Replacements in a minibinder against Cas5/CasD

The target is the type I-E CRISPR-associated protein Cas5/CasD from an unclassified Streptomyces, possibly just one domain of it: MTPALLLHLSGTQFWGGPHGGTTRTSHPHPTRSGITGLLAAAQGRPRGSDQSDLDQLTHTIRIDRPGQRLLDFHTVGGGHPKHHTVATAEGGHRGNALIFRDWYLHDAAFTIAVTGPAGLIDDLTTALRNPVYPPHLGRRACRPDTPVLITTTHDPATALEHLPLHRTAPRTGDTAPVTFLHEHPPTPNTPHT

The starting design is a 63-residue minibinder: MTTVDVYDASGNLRARVRLPDDVPAPIEAIRVRISPDGRRVAVAEYRDLGRMLEVNIYVAPLR

Predicted structure:
């Protein structure tokens, strides 16, 4: 029996920090740092505070819906244009803003078991019921479609097997896998790949 | 491309499950289980991604 809390992350999501360049692509599932950040924000932990106690947590992610990459365009800088675009404008390059292409996960859903010491799980559960900062799915603009906390459990493996899978059934004849991503538990003095 | 073929005791093919090789890590293990009602087969393939273990579960009907 292992203390765990169960999360559901559904909606438009963007996982991963800033990238170089103007095209930025979300990881295909929540990152460890993304999940840890969501939990820390619920507790109201200051940015840059010591969060090493959260390293005791182990995550298992069930991919309910992998979603689709959805492109979002936005600009940085360049208030209003004074000239036409590059194709037609003399001097239109002045004040031009950078265009960013962000590939979000659209219509994605994940069910996550977060396992750890009972006291820490209880504290995180309390925080998720009344979070200091609203939860978001990576980026602040990415708000969950549904409440993030499902419940707590002492048997996360069985719970993940029995919780409803939030996806459309595959067409007859097609096989679509259900993917689970398990963090490897650390083992003392074992060589690692 | 990897396939998992399930035969009965008479040698008749009852299920074939195709496992795509589109991820960057090799398959470390395969486990096959028959559903309690005997109508489906579940094939789990395991891939060691370093810090994570990926498990993909495919379900197919037994013919």
């Amino acid at each position: 029996m292992t203390p765990a809390l169960l999360l559901h992350l559904s909606g438009t999501q963007f996982w991963g920090g800033p990238h170089g360049g103007t095209t930025r692509t979300s990881h295909p599932h929540p990152t460890r740092s993304g999940i840890t950040g969501l939990l820390a924000a619920a507790q109201g932990r200051p940015r840059g505070s010591d969060q090493s106690d959260l390293d005791q947590l182990t995550h298992t992610i069930r991919i309910d819906r992998p979603g689709q990459r959805l492109l979002d365009f936005h600009t940085v800088g360049g208030g209003h244009p004074k000239h036409h675009t590059v194709a037609t404008a003399e001097g239109g390059h002045r004040g031009n803003a950078l265009i960013f292409r962000d590939w979000y996960l659209h219509d994605a859903a994940f069910t996550i078991a977060v396992t750890g010491p009972a006291g820490l799980i209880d504290d995180l559960t309390t925080a998720l019921r009344n979070p200091v900062y609203p939860p978001h799915l990576g980026r602040r603009a990415c708000r969950p479609d549904t409440p993030v906390l499902i419940t707590t459990t002492h048997d996360p493996a069985t719970a993940l097997e029995h919780l409803p899978l939030h996806r459309t059934a595959p067409r007859t004849g097609d096989t679509a896998p259900v993917t689970f991503l398990h963090e490897h538990p650390p083992t003392p003095n074992t060589p690692h790949t | 491309m990897t396939t998992v073929d399930v035969y009965d005791a008479s040698g008749n093919l009852r299920a074939r499950v195709r496992l795509p090789d589109d991820v960057p890590a090799p398959i470390e293990a395969i486990r096959v289980r028959i559903s309690p009602d005997g109508r489906r087969v579940a094939v789990a393939e395991y891939r060691d991604l370093g810090r994570m273990l990926e498990v993909n579960i495919y379900v197919a009907p037994l013919r």

The site centres on a target strand running from V178 to E183, flanked by loop residues P177 and H184. The binder lays its fifth strand alongside, with backbone hydrogen bonds from binder R51, L53, V55 and I57 to target H184, H182, F180 and V178, respectively. Between these rungs, binder M52 rests against target L181, H182 and E183, E54 against T179 and L181, and Y58 against P177, while N56 hydrogen-bonds to T179.

All structures and binding effects here are computed, and only experiments could confirm them. Each mutant is built on and compared with the working design, the best so far, which is initially the starting design.

For the D48S and N56M mutant, the interface is predicted to bind worse. Binder D48 has no consistent target contact, whereas N56 makes a hydrogen bond to target T179 that a methionine side chain is poorly suited to supply. That may matter, but the mutant cannot be placed reliably and the two effects cannot be separated.

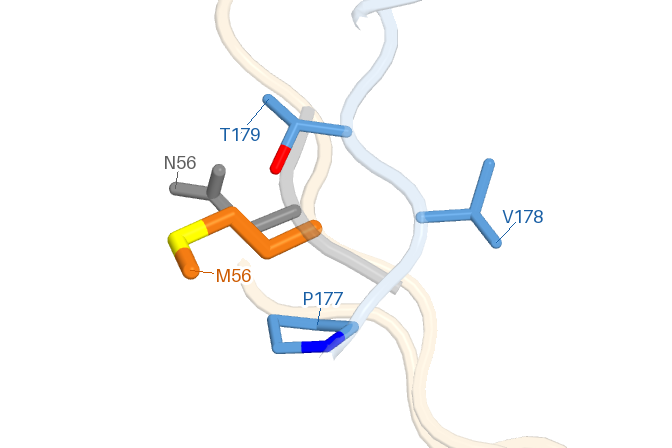
N56M near target P177, V178 and T179, with the old side chain gray, the new one orange and target residues blue. Only one of the repeated predictions is pictured each time, with dashes for its possible hydrogen bonds; the description keeps to bonds found in a majority of the models.

The computed binding call for L53F is a loss. Binder F53 keeps the backbone bond to target H182 and reaches P185 and P186, while binder Y46 also meets P186. The binder shifts, however, so the ring may gain these contacts at the expense of the original fit.

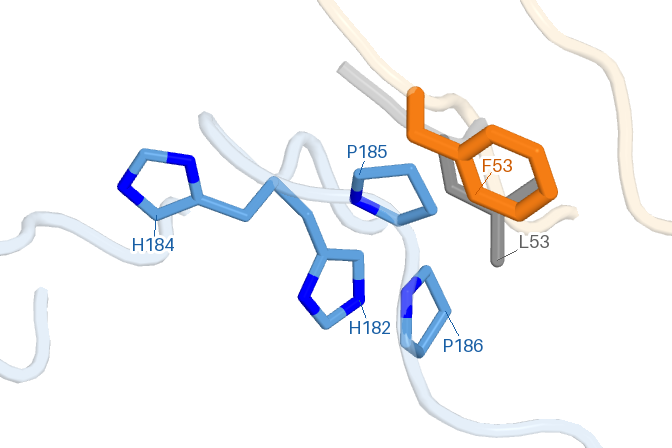
L53F with target H182, H184, P185 and P186.

The model suggests that L53N with Y58I leaves affinity lower than before. One replacement puts a polar side chain on the rung opposite target H182, and the other removes the ring lying against P177. No dependable complex emerges to show which matters.

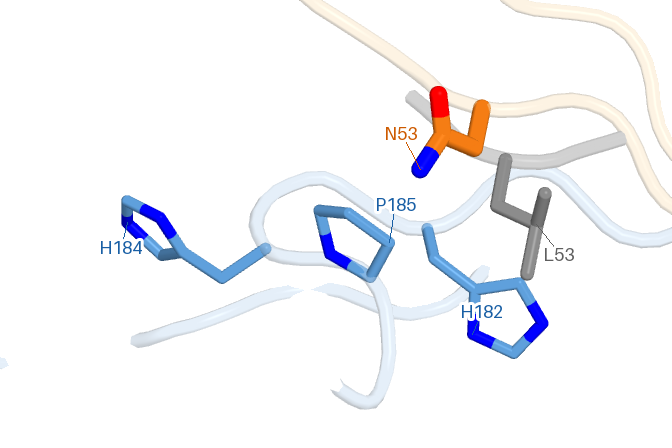
L53N with target H182, H184 and P185.

Predicted affinity for D48Q with G50H: a decline from the working design. Binder G50 sits in the loop before the pairing strand and only grazes target H184. Histidine might crowd or stiffen that turn, but the binding geometry is uncertain and D48Q could equally be responsible.

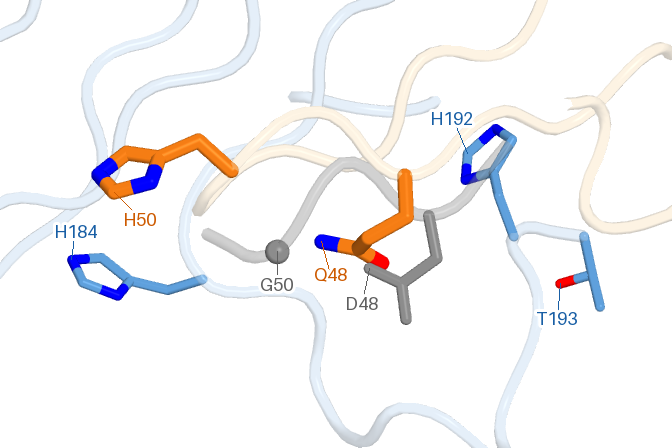
D48Q and G50H with target H184, H192 and T193.

It would seem that L53Q with V55D leaves predicted affinity far lower. Both rungs turn polar, and the binder no longer finds a convincing position. V55 normally bonds to the target F180 backbone and leans on H182. Aspartate favors strands poorly and is costly to bury, so it is a plausible, though unisolated, cause.

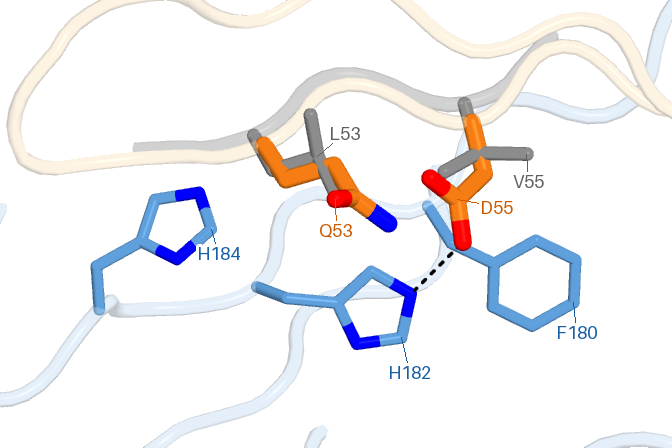
V55D and L53Q with target F180, H182 and H184.

For the R51W and Y58F mutant, the interface is predicted to bind far worse. A bulky ring arrives at the rung opposite target H184, and the ring beside P177 loses its hydroxyl. The modelled complex is too uncertain to explain the drop.

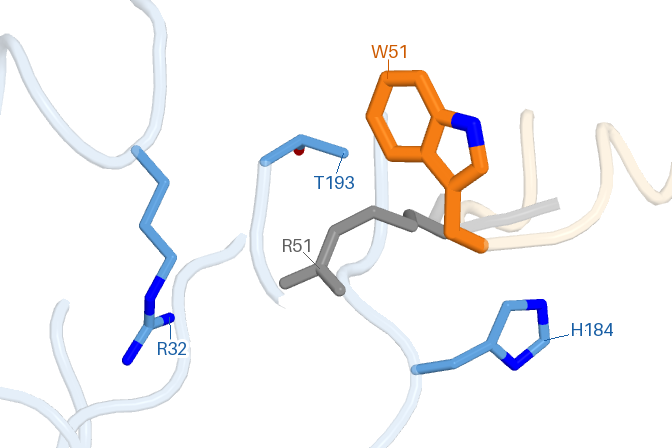
R51W with target R32, H184 and T193.

The computed call for M52Y with P61R is a gain. Binder Y52 keeps methionine's contacts with target L181, H182 and E183 and extends to target H29 and I61, while binder R51 gains a salt bridge to E183. Binder position 61 has no lasting target contact before or after, so the broader aromatic surface is the likelier cause. This mutant becomes the working design.

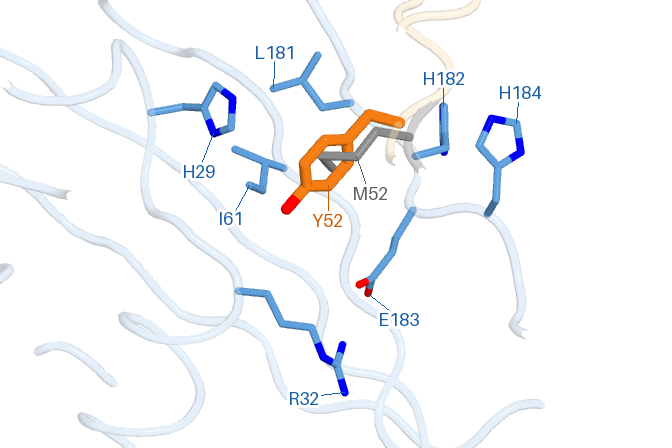
M52Y with target H29, R32, I61 and L181 through H184.

The model suggests that R51Y with V59E leaves affinity about where it was. Binder R51 pairs with target E183 but also sits near the like-charged R32. Tyrosine trades both for a hydrogen bond to E183 and contact with R32, E183 and P185, keeping the backbone bond to H184. Binder E59 loses valine's faint touch on target T175, and a bond that binder D48 makes to H184 in the working design disappears. Neither replacement is kept.

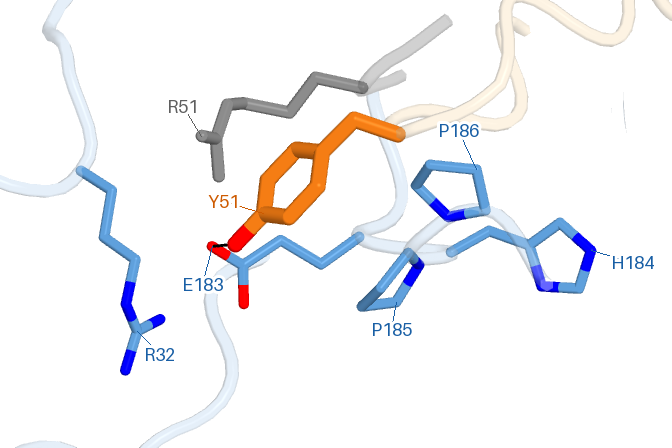
R51Y with target R32, E183, H184, P185 and P186.

Predicted affinity for N56H: a steep decline from the working design. This single replacement beside target T179 is enough to leave the binder without a reliable placement. Histidine can form hydrogen bonds, but its rigid ring may be unable to offer one where asparagine does.

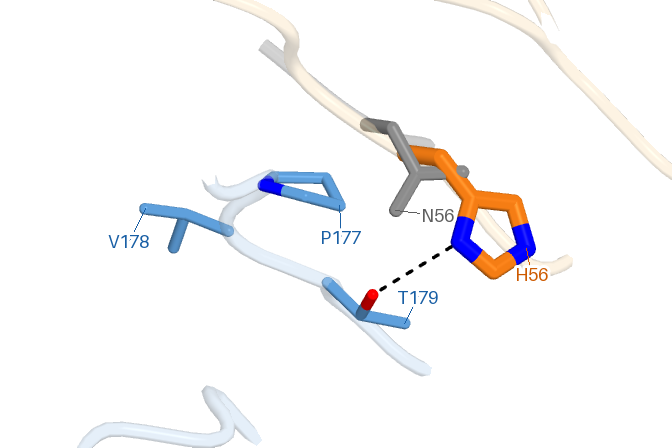
N56H with target P177, V178 and T179.

It would seem that R51Y alone leaves predicted affinity essentially unchanged. Again tyrosine hydrogen-bonds to target E183, the backbone bond to H184 survives, and binder D48 lets go of H184. The salt bridge appears dispensable, perhaps because the nearby R32 offsets it. R51 stays.

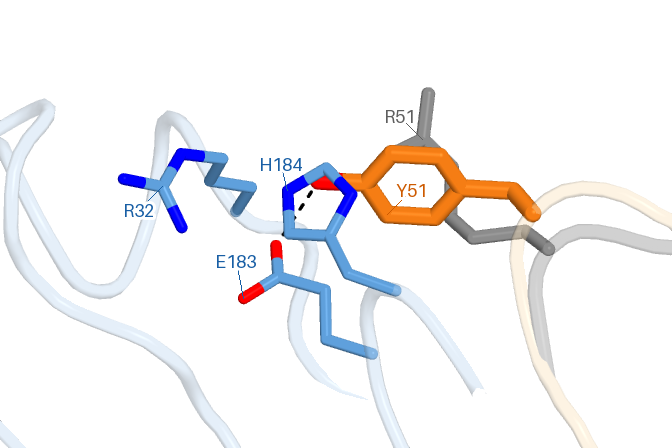
R51Y with target R32, E183 and H184.

For the P20L and N56R mutant, the interface is predicted to bind better. Binder R56 still hydrogen-bonds to target T179, and its long side chain also lies against P177. L20, in a binder loop where proline had no regular contact, reaches P177 too. Fuller burial of this target proline may explain the gain, though neither replacement can claim it alone. Both enter the working design.

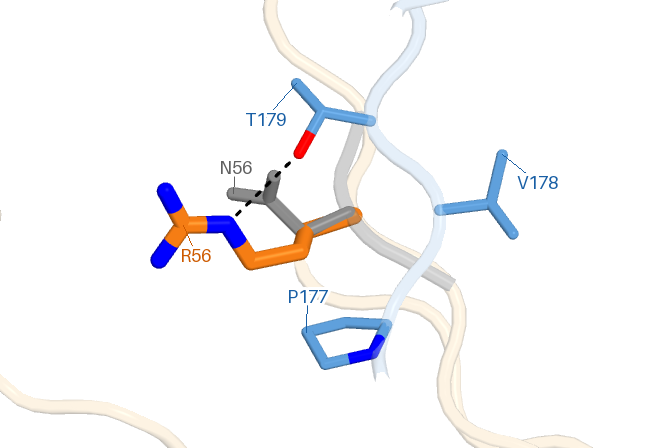
N56R with target P177, V178 and T179.

The computed call for V55F is a large loss. The backbone bond to target F180 remains, but the side chain gives up H182 and settles against F180 instead. The space seems to suit a compact, branched residue better than a ring, even with an aromatic partner available.

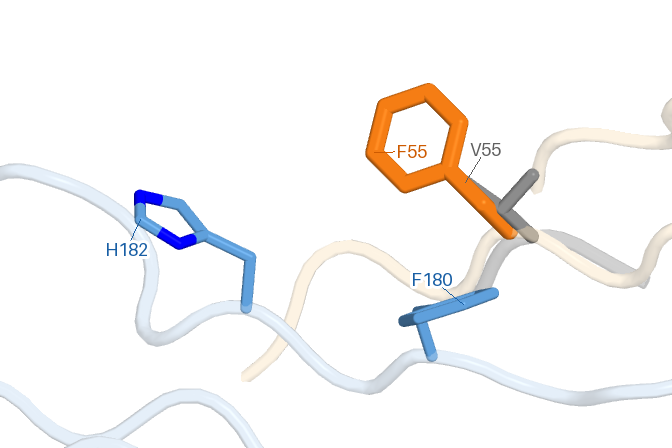
V55F with target F180 and H182.

The model suggests that G50Q with V55I leaves affinity roughly where it was. Binder I55 preserves valine's bond to target F180 and its contact with H182, consistent with a need for compact branching. Q50 loses the backbone bond that G50 by now makes to target H184 and only brushes it, while the binder Y52 backbone picks one up. The pair is not kept.

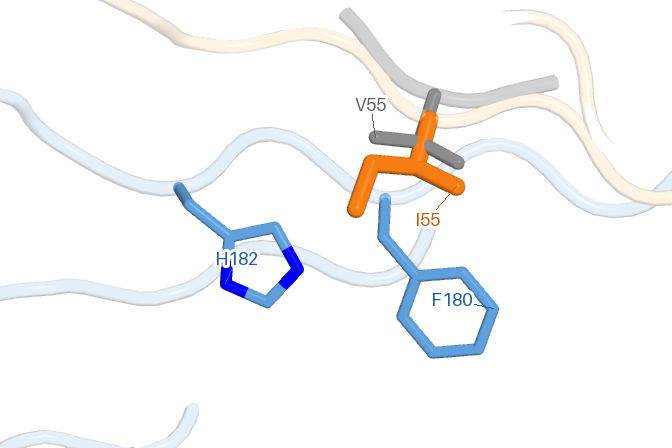
V55I with target F180 and H182.

Predicted affinity for E54M: an improvement over the working design. Both side chains lie across target T179 and L181, so the partners are unchanged. Methionine probably covers the leucine and the threonine methyl group without the cost of drawing a charge away from water. M54 is carried forward.

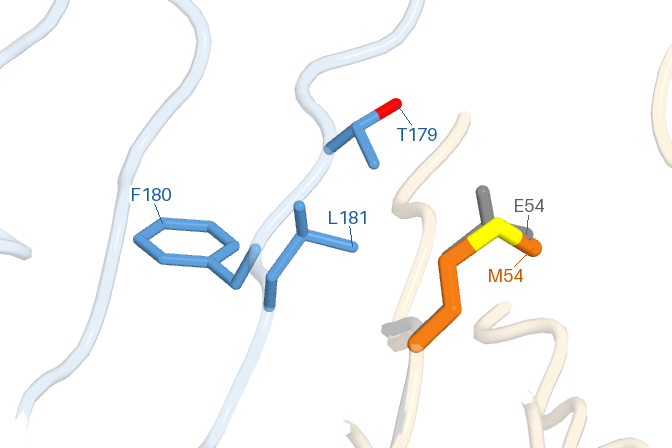
E54M with target T179, F180 and L181.

It would seem that Y58D leaves predicted affinity lower. Binder D58 still touches target P177, but a short, charged side chain is likely a poor substitute for an aromatic face against a proline ring. Y58 stays.

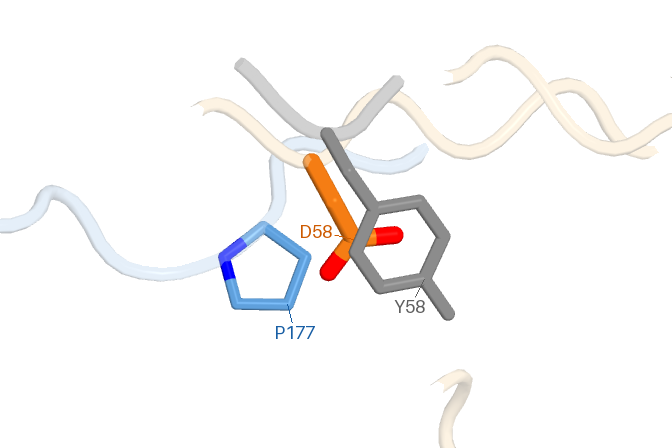
Y58D with target P177.

For the R51Q mutant, the interface is predicted to bind about the same. Glutamine gives up the salt bridge to target E183 and the contacts arginine now makes with T193 and R32, but also escapes R32's repulsion. Only the backbone bond to H184 remains, suggesting that arginine's side chain adds little overall. The working design is unchanged.

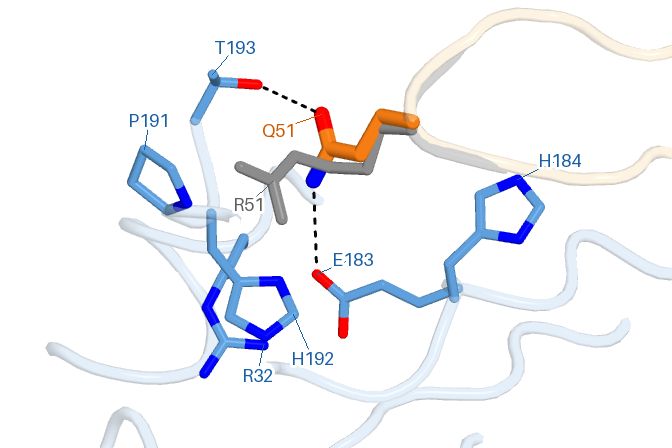
R51Q with target R32, E183, H184 and P191 through T193.

The computed call for M54W is a loss. Tryptophan touches the same target T179 and L181, while binder D48 loses its bond to H184. That bond also vanishes with R51Y at no evident cost, so a poorer fit of the rigid ring is the more plausible explanation. M54 stays.

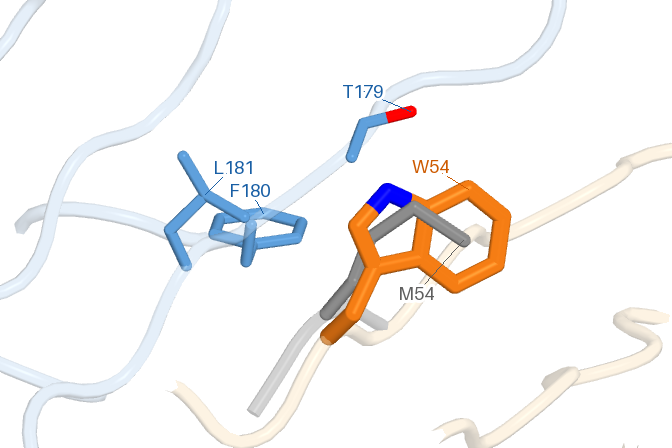
M54W with target T179, F180 and L181.

The model suggests that the reversion R61P leaves affinity about where it was. Neither residue holds on to the target, which supports M52Y as the source of the earlier paired gain. R61 is retained.

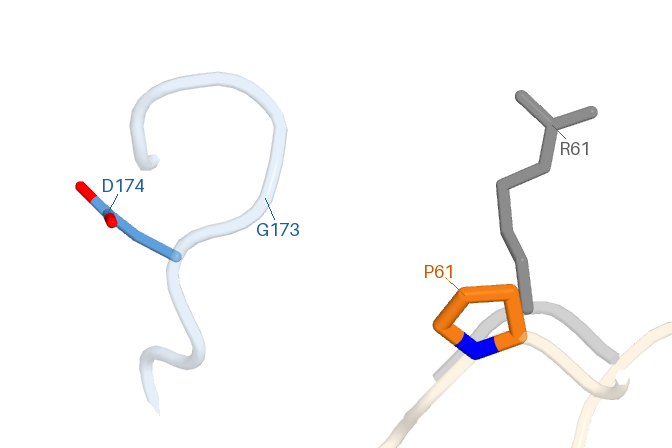
R61P with target G173 and D174.

The best design carries P20L, M52Y, E54M, N56R and P61R, and is predicted to bind far better than the start, with a confidently modelled interface: MTTVDVYDASGNLRARVRLLDDVPAPIEAIRVRISPDGRRVAVAEYRDLGRYLMVRIYVARLR

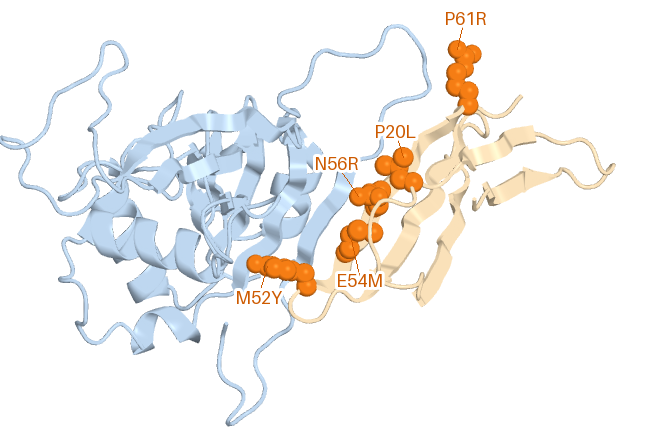
The final complex, with the target pale blue, the binder pale orange and side chains that differ from the start as orange spheres.

The predictions favor a binder strand paired with target V178 through H184 by the backbones of binder positions 51, 53, 55 and 57. Along it, they favor leucine at 53, valine or isoleucine at 55 against target H182, and the untested isoleucine at 57 against F180. Between the rungs, they favor tyrosine at 52 reaching target H29 and I61, flexible nonpolar methionine at 54 over T179 and L181, and a residue at 56 that hydrogen-bonds to T179. Target P177 is best covered by binder Y58 together with the L20 and R56 pair.

Binder position 51 accepts arginine, tyrosine or glutamine, and 61 takes arginine or proline alike. The predictions disfavor phenylalanine at 53 or 55, tryptophan at 54, histidine at 56 and aspartate at 58. Polar residues at 53 and 55 also look risky, though they appear only in double mutants.